Designing a minibinder for an Azospirillum NTF2 family protein

The target is a nuclear transport factor 2 (NTF2) family protein from Azospirillum, or possibly one domain of it.

Target sequence: MWEQEQLALQCCERMSRRFYWLLDRHETDQILGMVHEACTWMRAGAPHTGHEAMRRIMDGRPRDVLGRHLVCNAVAGMTGPDEIEVTFDLLYQAAPKPAEPGGPALPQPARLLSGLDRYRREGGAWTLVFKEVPPLF

Starting 94-residue minibinder: GVKGSNKVEVKDGIATVELRVYAKSQNISYSSEKPVSSEKEAFDALHASLRKIVKILKKLRNSKDKDSEETKEIIEVVEKAITAVQLKQSDYLI

Backbone model:
Amino acid sequence: MWEQEQLALQCCERMSRRFYWLLDRHETDQILGMVHEACTWMRAGAPHTGHEAMRRIMDGRPRDVLGRHLVCNAVAGMTGPDEIEVTFDLLYQAAPKPAEPGGPALPQPARLLSGLDRYRREGGAWTLVFKEVPPLF
Amino acid sequence: GVKGSNKVEVKDGIATVELRVYAKSQNISYSSEKPVSSEKEAFDALHASLRKIVKILKKLRNSKDKDSEETKEIIEVVEKAITAVQLKQSDYLI
Repeated sequence: MWEQEQLALQCCERMSRRFYWLLDRHETDQILGMVHEACTWMRAGAPHTGHEAMRRIMDGRPRDVLGRHLVCNAVAGMTGPDEIEVTFDLLYQAAPKPAEPGGPALPQPARLLSGLDRYRREGGAWTLVFKEVPPLF
Repeated sequence: GVKGSNKVEVKDGIATVELRVYAKSQNISYSSEKPVSSEKEAFDALHASLRKIVKILKKLRNSKDKDSEETKEIIEVVEKAITAVQLKQSDYLI
């Protein structure tokens, strides 16, 4: 019981980090493999529910922006028998394409955000069912 | 003194970017409203506005008045607008 719980916590914590590692590398199919078909991703104050909506978001991201999401201070906890929540800090920094052809890239301000991922166990597998990452400030 | 304001939002399917600067030596006005129906369209609309405002900044930094206190204040207002657009753009990169 205790060992199975600790493995599940570690698994979900790793999934929260892996989401952003994959997002930065545009690995949409791999991300959706860890995401429940009814998952809600809150973005810019709006809900996006299901694989089709999430795929549109991920596939719509520009390919000429170099960026990294750094997941920090992740803490996983059981919030029910088949439910885990992972809270984390997210630091996002990017160098978007230059505003003028041939011009220098303008540095973007770093973003610091406060993330919550909720996972649910169905049939022995944990999948992401909710993600929200509002700015910390 | 220099008086300036900006507005950057994506609301009700419209991406809005405004910049207004009032000073003795010059006034600067930029406005854009574009309908958008996706995160990609919102990002692209904001980026188009960013390109225009960066051109304004470049012109100010290359002017013969670039070292005047008034022009430095104008540059600060324009830089704040650039930062505001970049922050809104990042909503669609996260």

The target's site combines strand residues such as Arg43, Tyr92 and Arg111, helix residues such as Ile57, and loops that include Pro62 and a proline-rich stretch from Lys97 to Pro109. Two binder helices face it. All structures and outcomes here are computed, not measured.

Step 1. Binder Lys40 rests on target Gly60, while binder Gln89 grazes target Gln108. If we introduce K40Y and Q89L, should we expect improvement? Result: No, expect a decline. The variant cannot be placed confidently on the target, so contacts offer no explanation, and neither swap can be singled out.

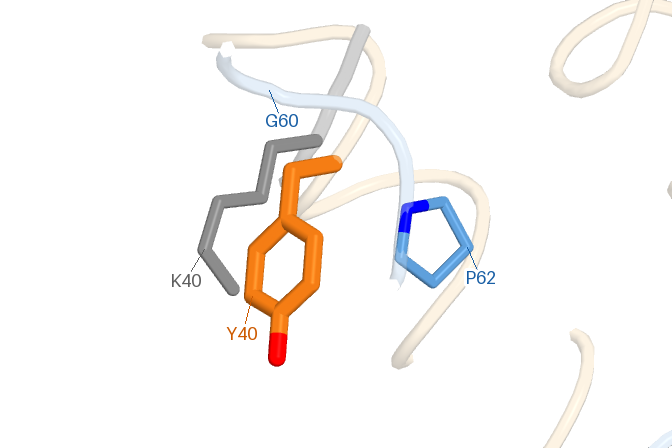
K40Y near target Gly60 and Pro62, with the old side chain gray, the new one orange and target residues blue. Each close-up shows one of several predicted models, with close polar atoms joined by dashes; the text counts only contacts that most of the models share.

Step 2. Arg51, in the binder's first helix, touches target Ala99 and hydrogen-bonds to its backbone. Is R51Y an improvement? Result: Yes, a predicted improvement, and it carries forward. Tyr51 lies against target Pro98, Ala99, Pro104 and Leu106 and hydrogen-bonds to the Pro104 backbone, though binder Lys55 leaves target Glu100. The ring probably suits this largely nonpolar patch.

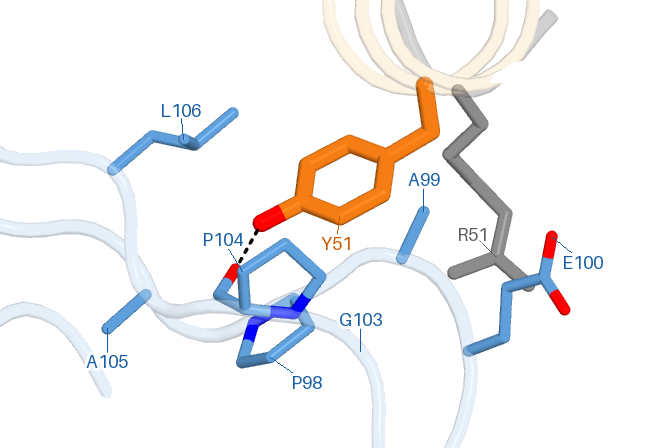
R51Y beside target Pro98, Ala99, Pro104 and Leu106.

Step 3. Binder Tyr51 now sits in that target loop. Does Y51K leave the binder holding the target better or worse? Result: Far worse, by prediction. No reliable bound arrangement emerges. A flexible, charged lysine presumably cannot replace the ring's broad surface.

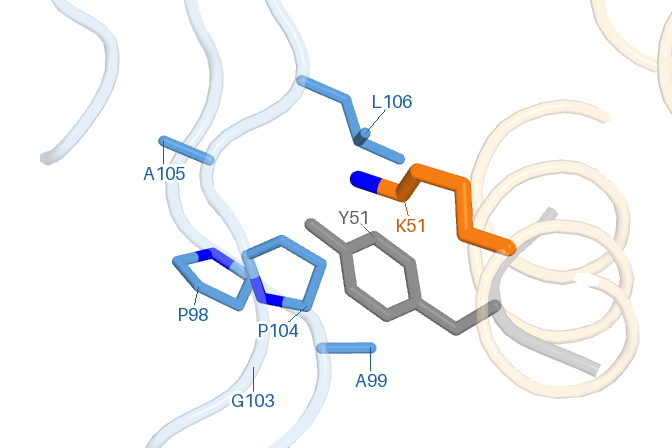
Y51K overlaid on the earlier design's pose, near target Pro98, Ala99, Pro104 and Leu106.

Step 4. Glu39, in the binder's first helix, forms a salt bridge with target Arg43 and touches Ile57. Is binding enhanced by E39N? Result: No, predicted binding is greatly diminished. The binder's placement becomes uncertain. Asparagine is shorter and neutral, so losing the charge pair is a likely cause.

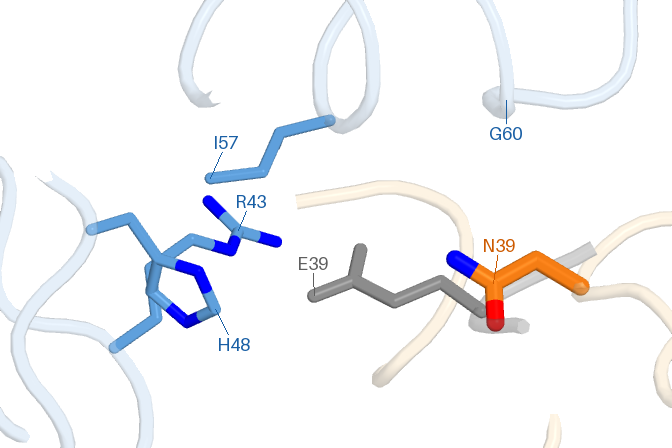
E39N near target Arg43, His48 and Ile57.

Step 5. Binder Leu50 touches target Leu106; Gln86, in the binder's second helix, meets target Gln108 and Pro109 and hydrogen-bonds to the Pro107 backbone. Should we expect L50Y with Q86L to help? Result: Yes, improvement is expected, and both carry forward. Tyr50 hydrogen-bonds to target Lys97's backbone and touches Ala99. Leu86 contacts target Leu106, Gln108 and Pro109, with a backbone hydrogen bond to Gln108, and binder Lys58 gains a salt bridge to target Glu100. This step alone cannot divide the credit.

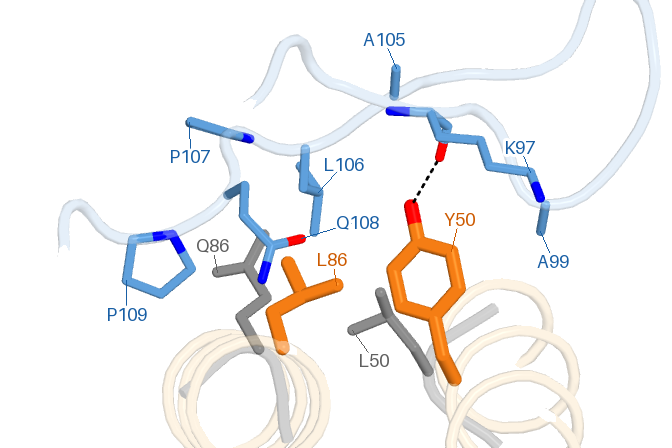
Q86L and L50Y beside target Lys97, Ala99, Leu106 and Pro109.

Step 6. Binder Gln89 only brushes target Gln108. Is Q89M an improvement over the best design so far? Result: No, it's a predicted step backward. Met89 just skims target Pro96, and such marginal contacts don't explain the decline.

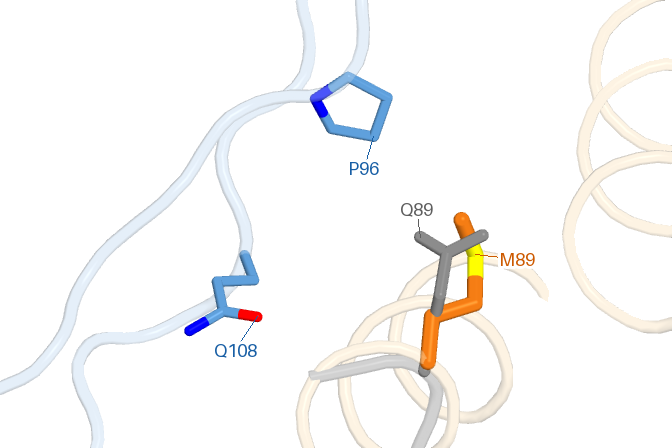
Q89M near target Pro96 and Gln108.

Step 7. Binder Glu39 pairs with target Arg43 and leans on Ile57. With E39L, does the binder fare better or worse than the best design so far? Result: Far worse in the prediction. Leu39 keeps the Ile57 contact but loses Arg43, and binder Lys40 and Leu87 slip off target Gly60 and Arg111, respectively. Nonpolar contact apparently cannot replace the salt bridge.

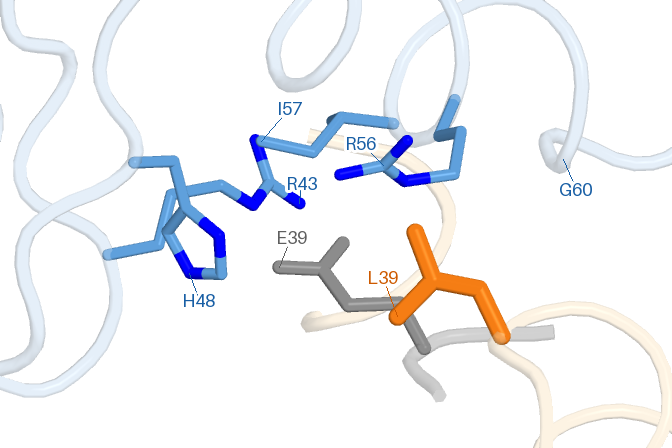
E39L near target Arg43, Ile57 and Gly60.

Step 8. Binder Tyr50 touches target Ala99 and hydrogen-bonds to the Lys97 backbone. Is binding enhanced by the reverse swap, Y50L? Result: Yes, predicted binding is enhanced, making this the best design so far. Leu50 nestles against target Ala99 and Leu106, while binder His47 gains a hydrogen bond to the Ala99 backbone. Leucine seems to fit this spot better. Since only Q86L now separates this design from that of step 2, that swap is a predicted gain in its own right.

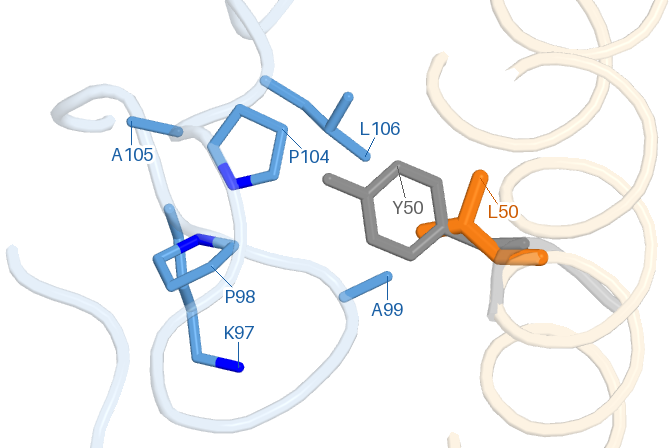
Y50L beside target Lys97, Ala99 and Leu106.

Step 9. Binder Phe43 rests on target Pro62, and binder Ser90 hydrogen-bonds to target Arg111. If we introduce F43Y and S90F, should the binder improve? Result: No, expect a decline. Tyr43 stays on Pro62. Phe90 spreads over target Tyr92, Ala94 and Pro109 through Arg111 but loses the hydrogen bond, and binder His47 and Leu50 leave target Ala99. Either swap could be responsible.

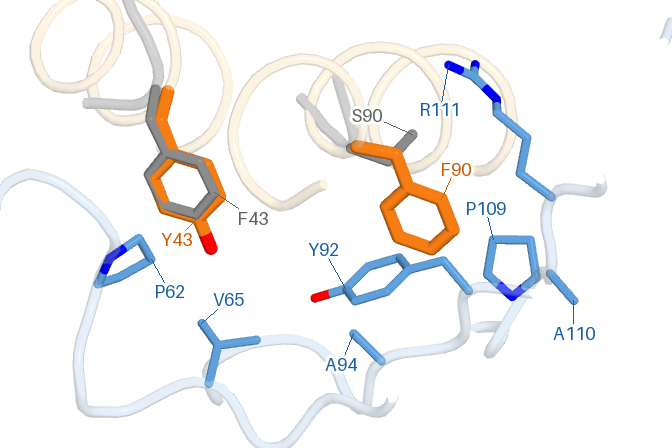
S90F and F43Y near target Pro62, Tyr92 and Arg111.

Step 10. Binder Leu50 contacts target Ala99 and Leu106, and binder Leu86 contacts target Pro109. Is L50E with L86P an improvement? Result: No, it's a large predicted setback. No dependable complex emerges. A charge against a nonpolar patch and a proline within a helix could each do harm.

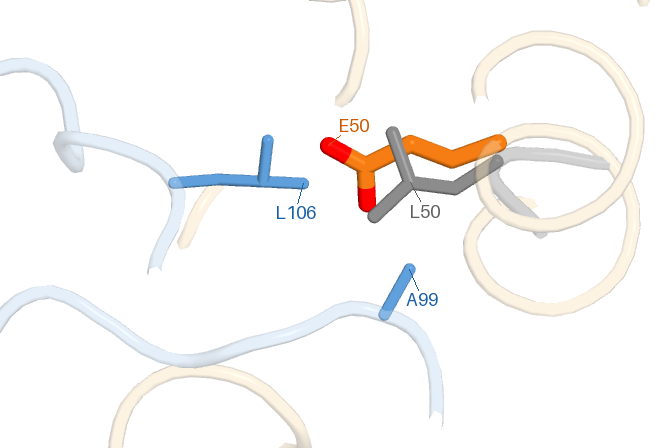
L50E overlaid on the earlier design's pose, near target Ala99 and Leu106.

Step 11. Binder Phe43 lies on target Pro62. Does F43Y alone leave the binder gripping the target better or worse? Result: Worse, as modelled. Tyr43 still meets Pro62, but binder His47 and Leu50 again lose target Ala99. The added hydroxyl may shift how the first helix sits.

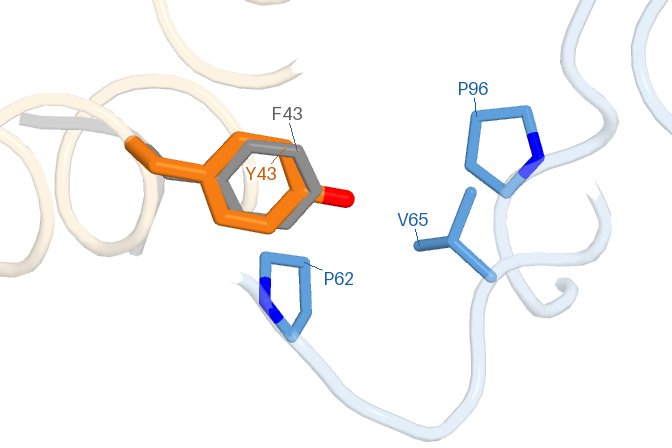
F43Y near target Pro62, Val65 and Pro96.

Step 12. Ser90, in the binder's second helix, hydrogen-bonds to target Arg111. Is binding enhanced by S90F alone? Result: No, predicted binding is diminished. Phe90 covers the same patch as in step 9, with the same losses at target Arg111 and Ala99. The extra surface probably fails to repay the lost hydrogen bonds.

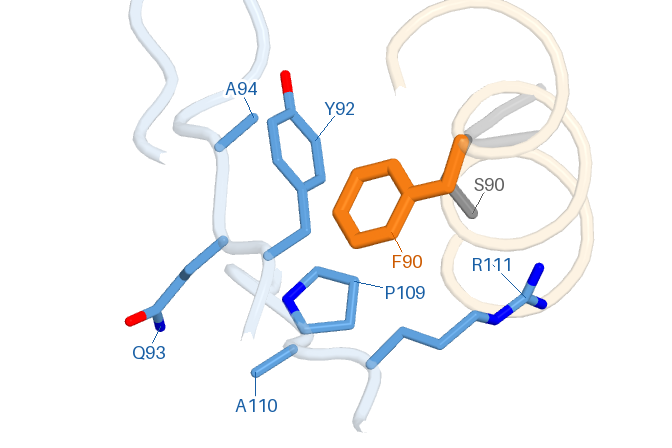
S90F beside target Tyr92, Ala94, Pro109 and Arg111.

Step 13. Binder Tyr92 makes only glancing contact with target Arg43 and Arg61. Should we expect Y92F to help? Result: No, expect no meaningful change, so tyrosine stays. Phe92 is just as peripheral, suggesting that the hydroxyl contributes little.

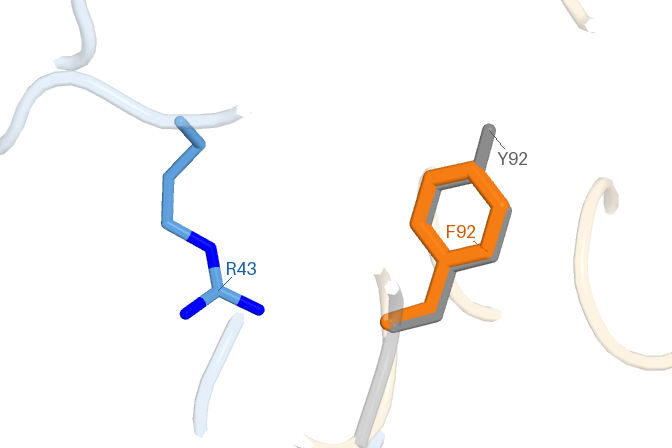
Y92F near target Arg43.

Step 14. Binder Gln89 now has no consistent target partner. Is Q89M an improvement in this setting? Result: No, it's a large predicted step backward. Binder Met89 and Leu86 reach target Pro96, while binder His47 and Leu50 lose target Ala99. The new contacts may come at the cost of a better fit along the loop.

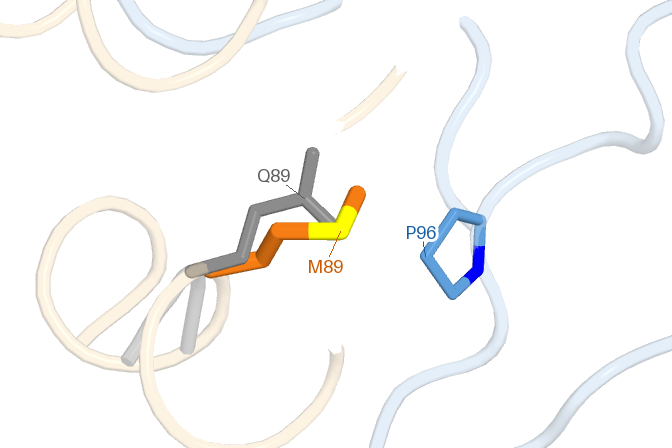
Q89M near target Pro96.

Step 15. Binder Glu39 holds its salt bridge to target Arg43, and binder Leu50 sits on target Ala99 and Leu106. Do E39Q and L50I leave the binder better or worse off than the best design so far? Result: Far worse, by prediction. Gln39 trades the salt bridge for hydrogen bonds to the backbone of target Arg56 and Ile57, and Ile50 scarcely reaches leucine's partners. The lost charge fits steps 4 and 7, but both swaps may contribute.

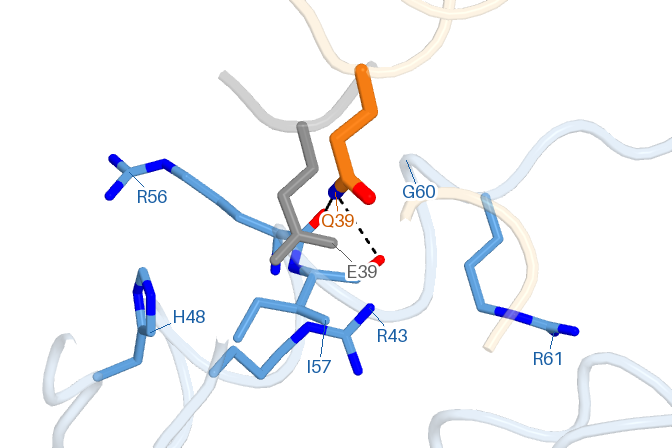
E39Q near target Arg43, Arg56, Ile57 and Gly60.

Step 16. Binder Leu86 presses on target Pro109. Is binding enhanced by L86N? Result: No, it is expected to diminish. Asn86 instead hydrogen-bonds to target Pro107's backbone, as glutamine once did. Both amides trail leucine, suggesting that nonpolar contact matters more here.

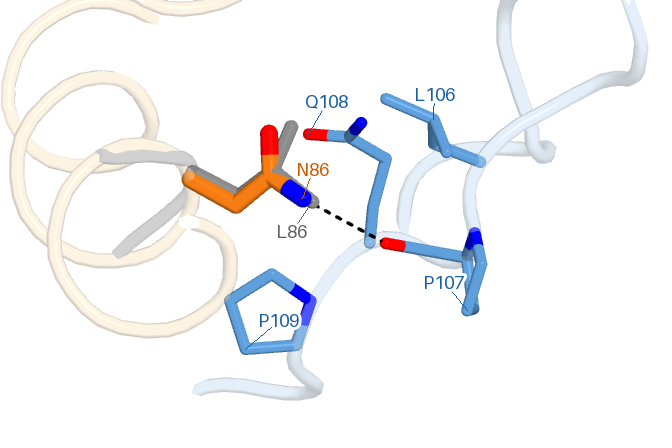
L86N beside target Leu106, Pro107, Gln108 and Pro109.

The best design overall comes from step 8. It carries R51Y and Q86L, has a confidently modelled interface, and is predicted to be far better than the start.

Final sequence: GVKGSNKVEVKDGIATVELRVYAKSQNISYSSEKPVSSEKEAFDALHASLYKIVKILKKLRNSKDKDSEETKEIIEVVEKAITAVLLKQSDYLI

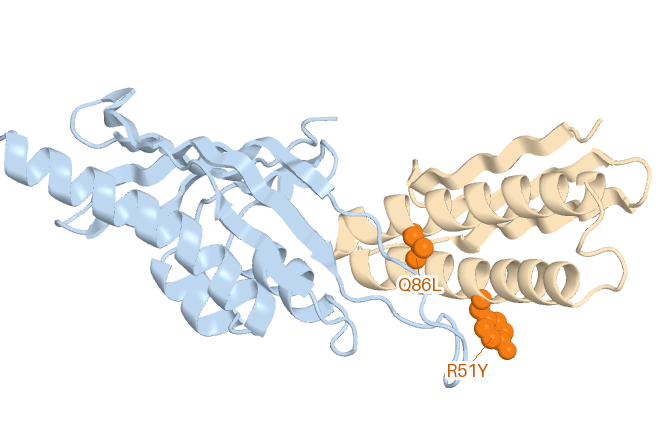
The final complex, with the target pale blue, the binder pale orange and the side chains changed by R51Y and Q86L as orange spheres.

What does this target want? Along its proline-rich loop, the predictions favor largely nonpolar binder side chains: leucine at 50 and 86, and tyrosine at 51, although that ring's contacts shift and it ends up against target Glu100. At the target's arginines they favor polar partners, with binder Glu39 pairing with Arg43 and a small Ser90 hydrogen-bonding to Arg111. Phenylalanine at binder position 43 suits target Pro62.

Several untested binder residues also carry the modelled interface. His47 hydrogen-bonds to target Ala99, Asp91 forms a salt bridge with target Arg111, Leu87 lies on target Pro109, and Leu93 and Ile94 meet target Tyr92.

The predictions argue against neutralizing binder position 39, enlarging 43 or 90, or placing lysine at 51, an amide at 86 or methionine at 89. Added contacts alone are a poor guide, since several variants that gain them also loosen the hold of binder His47 and Leu50 on target Ala99 and fare worse.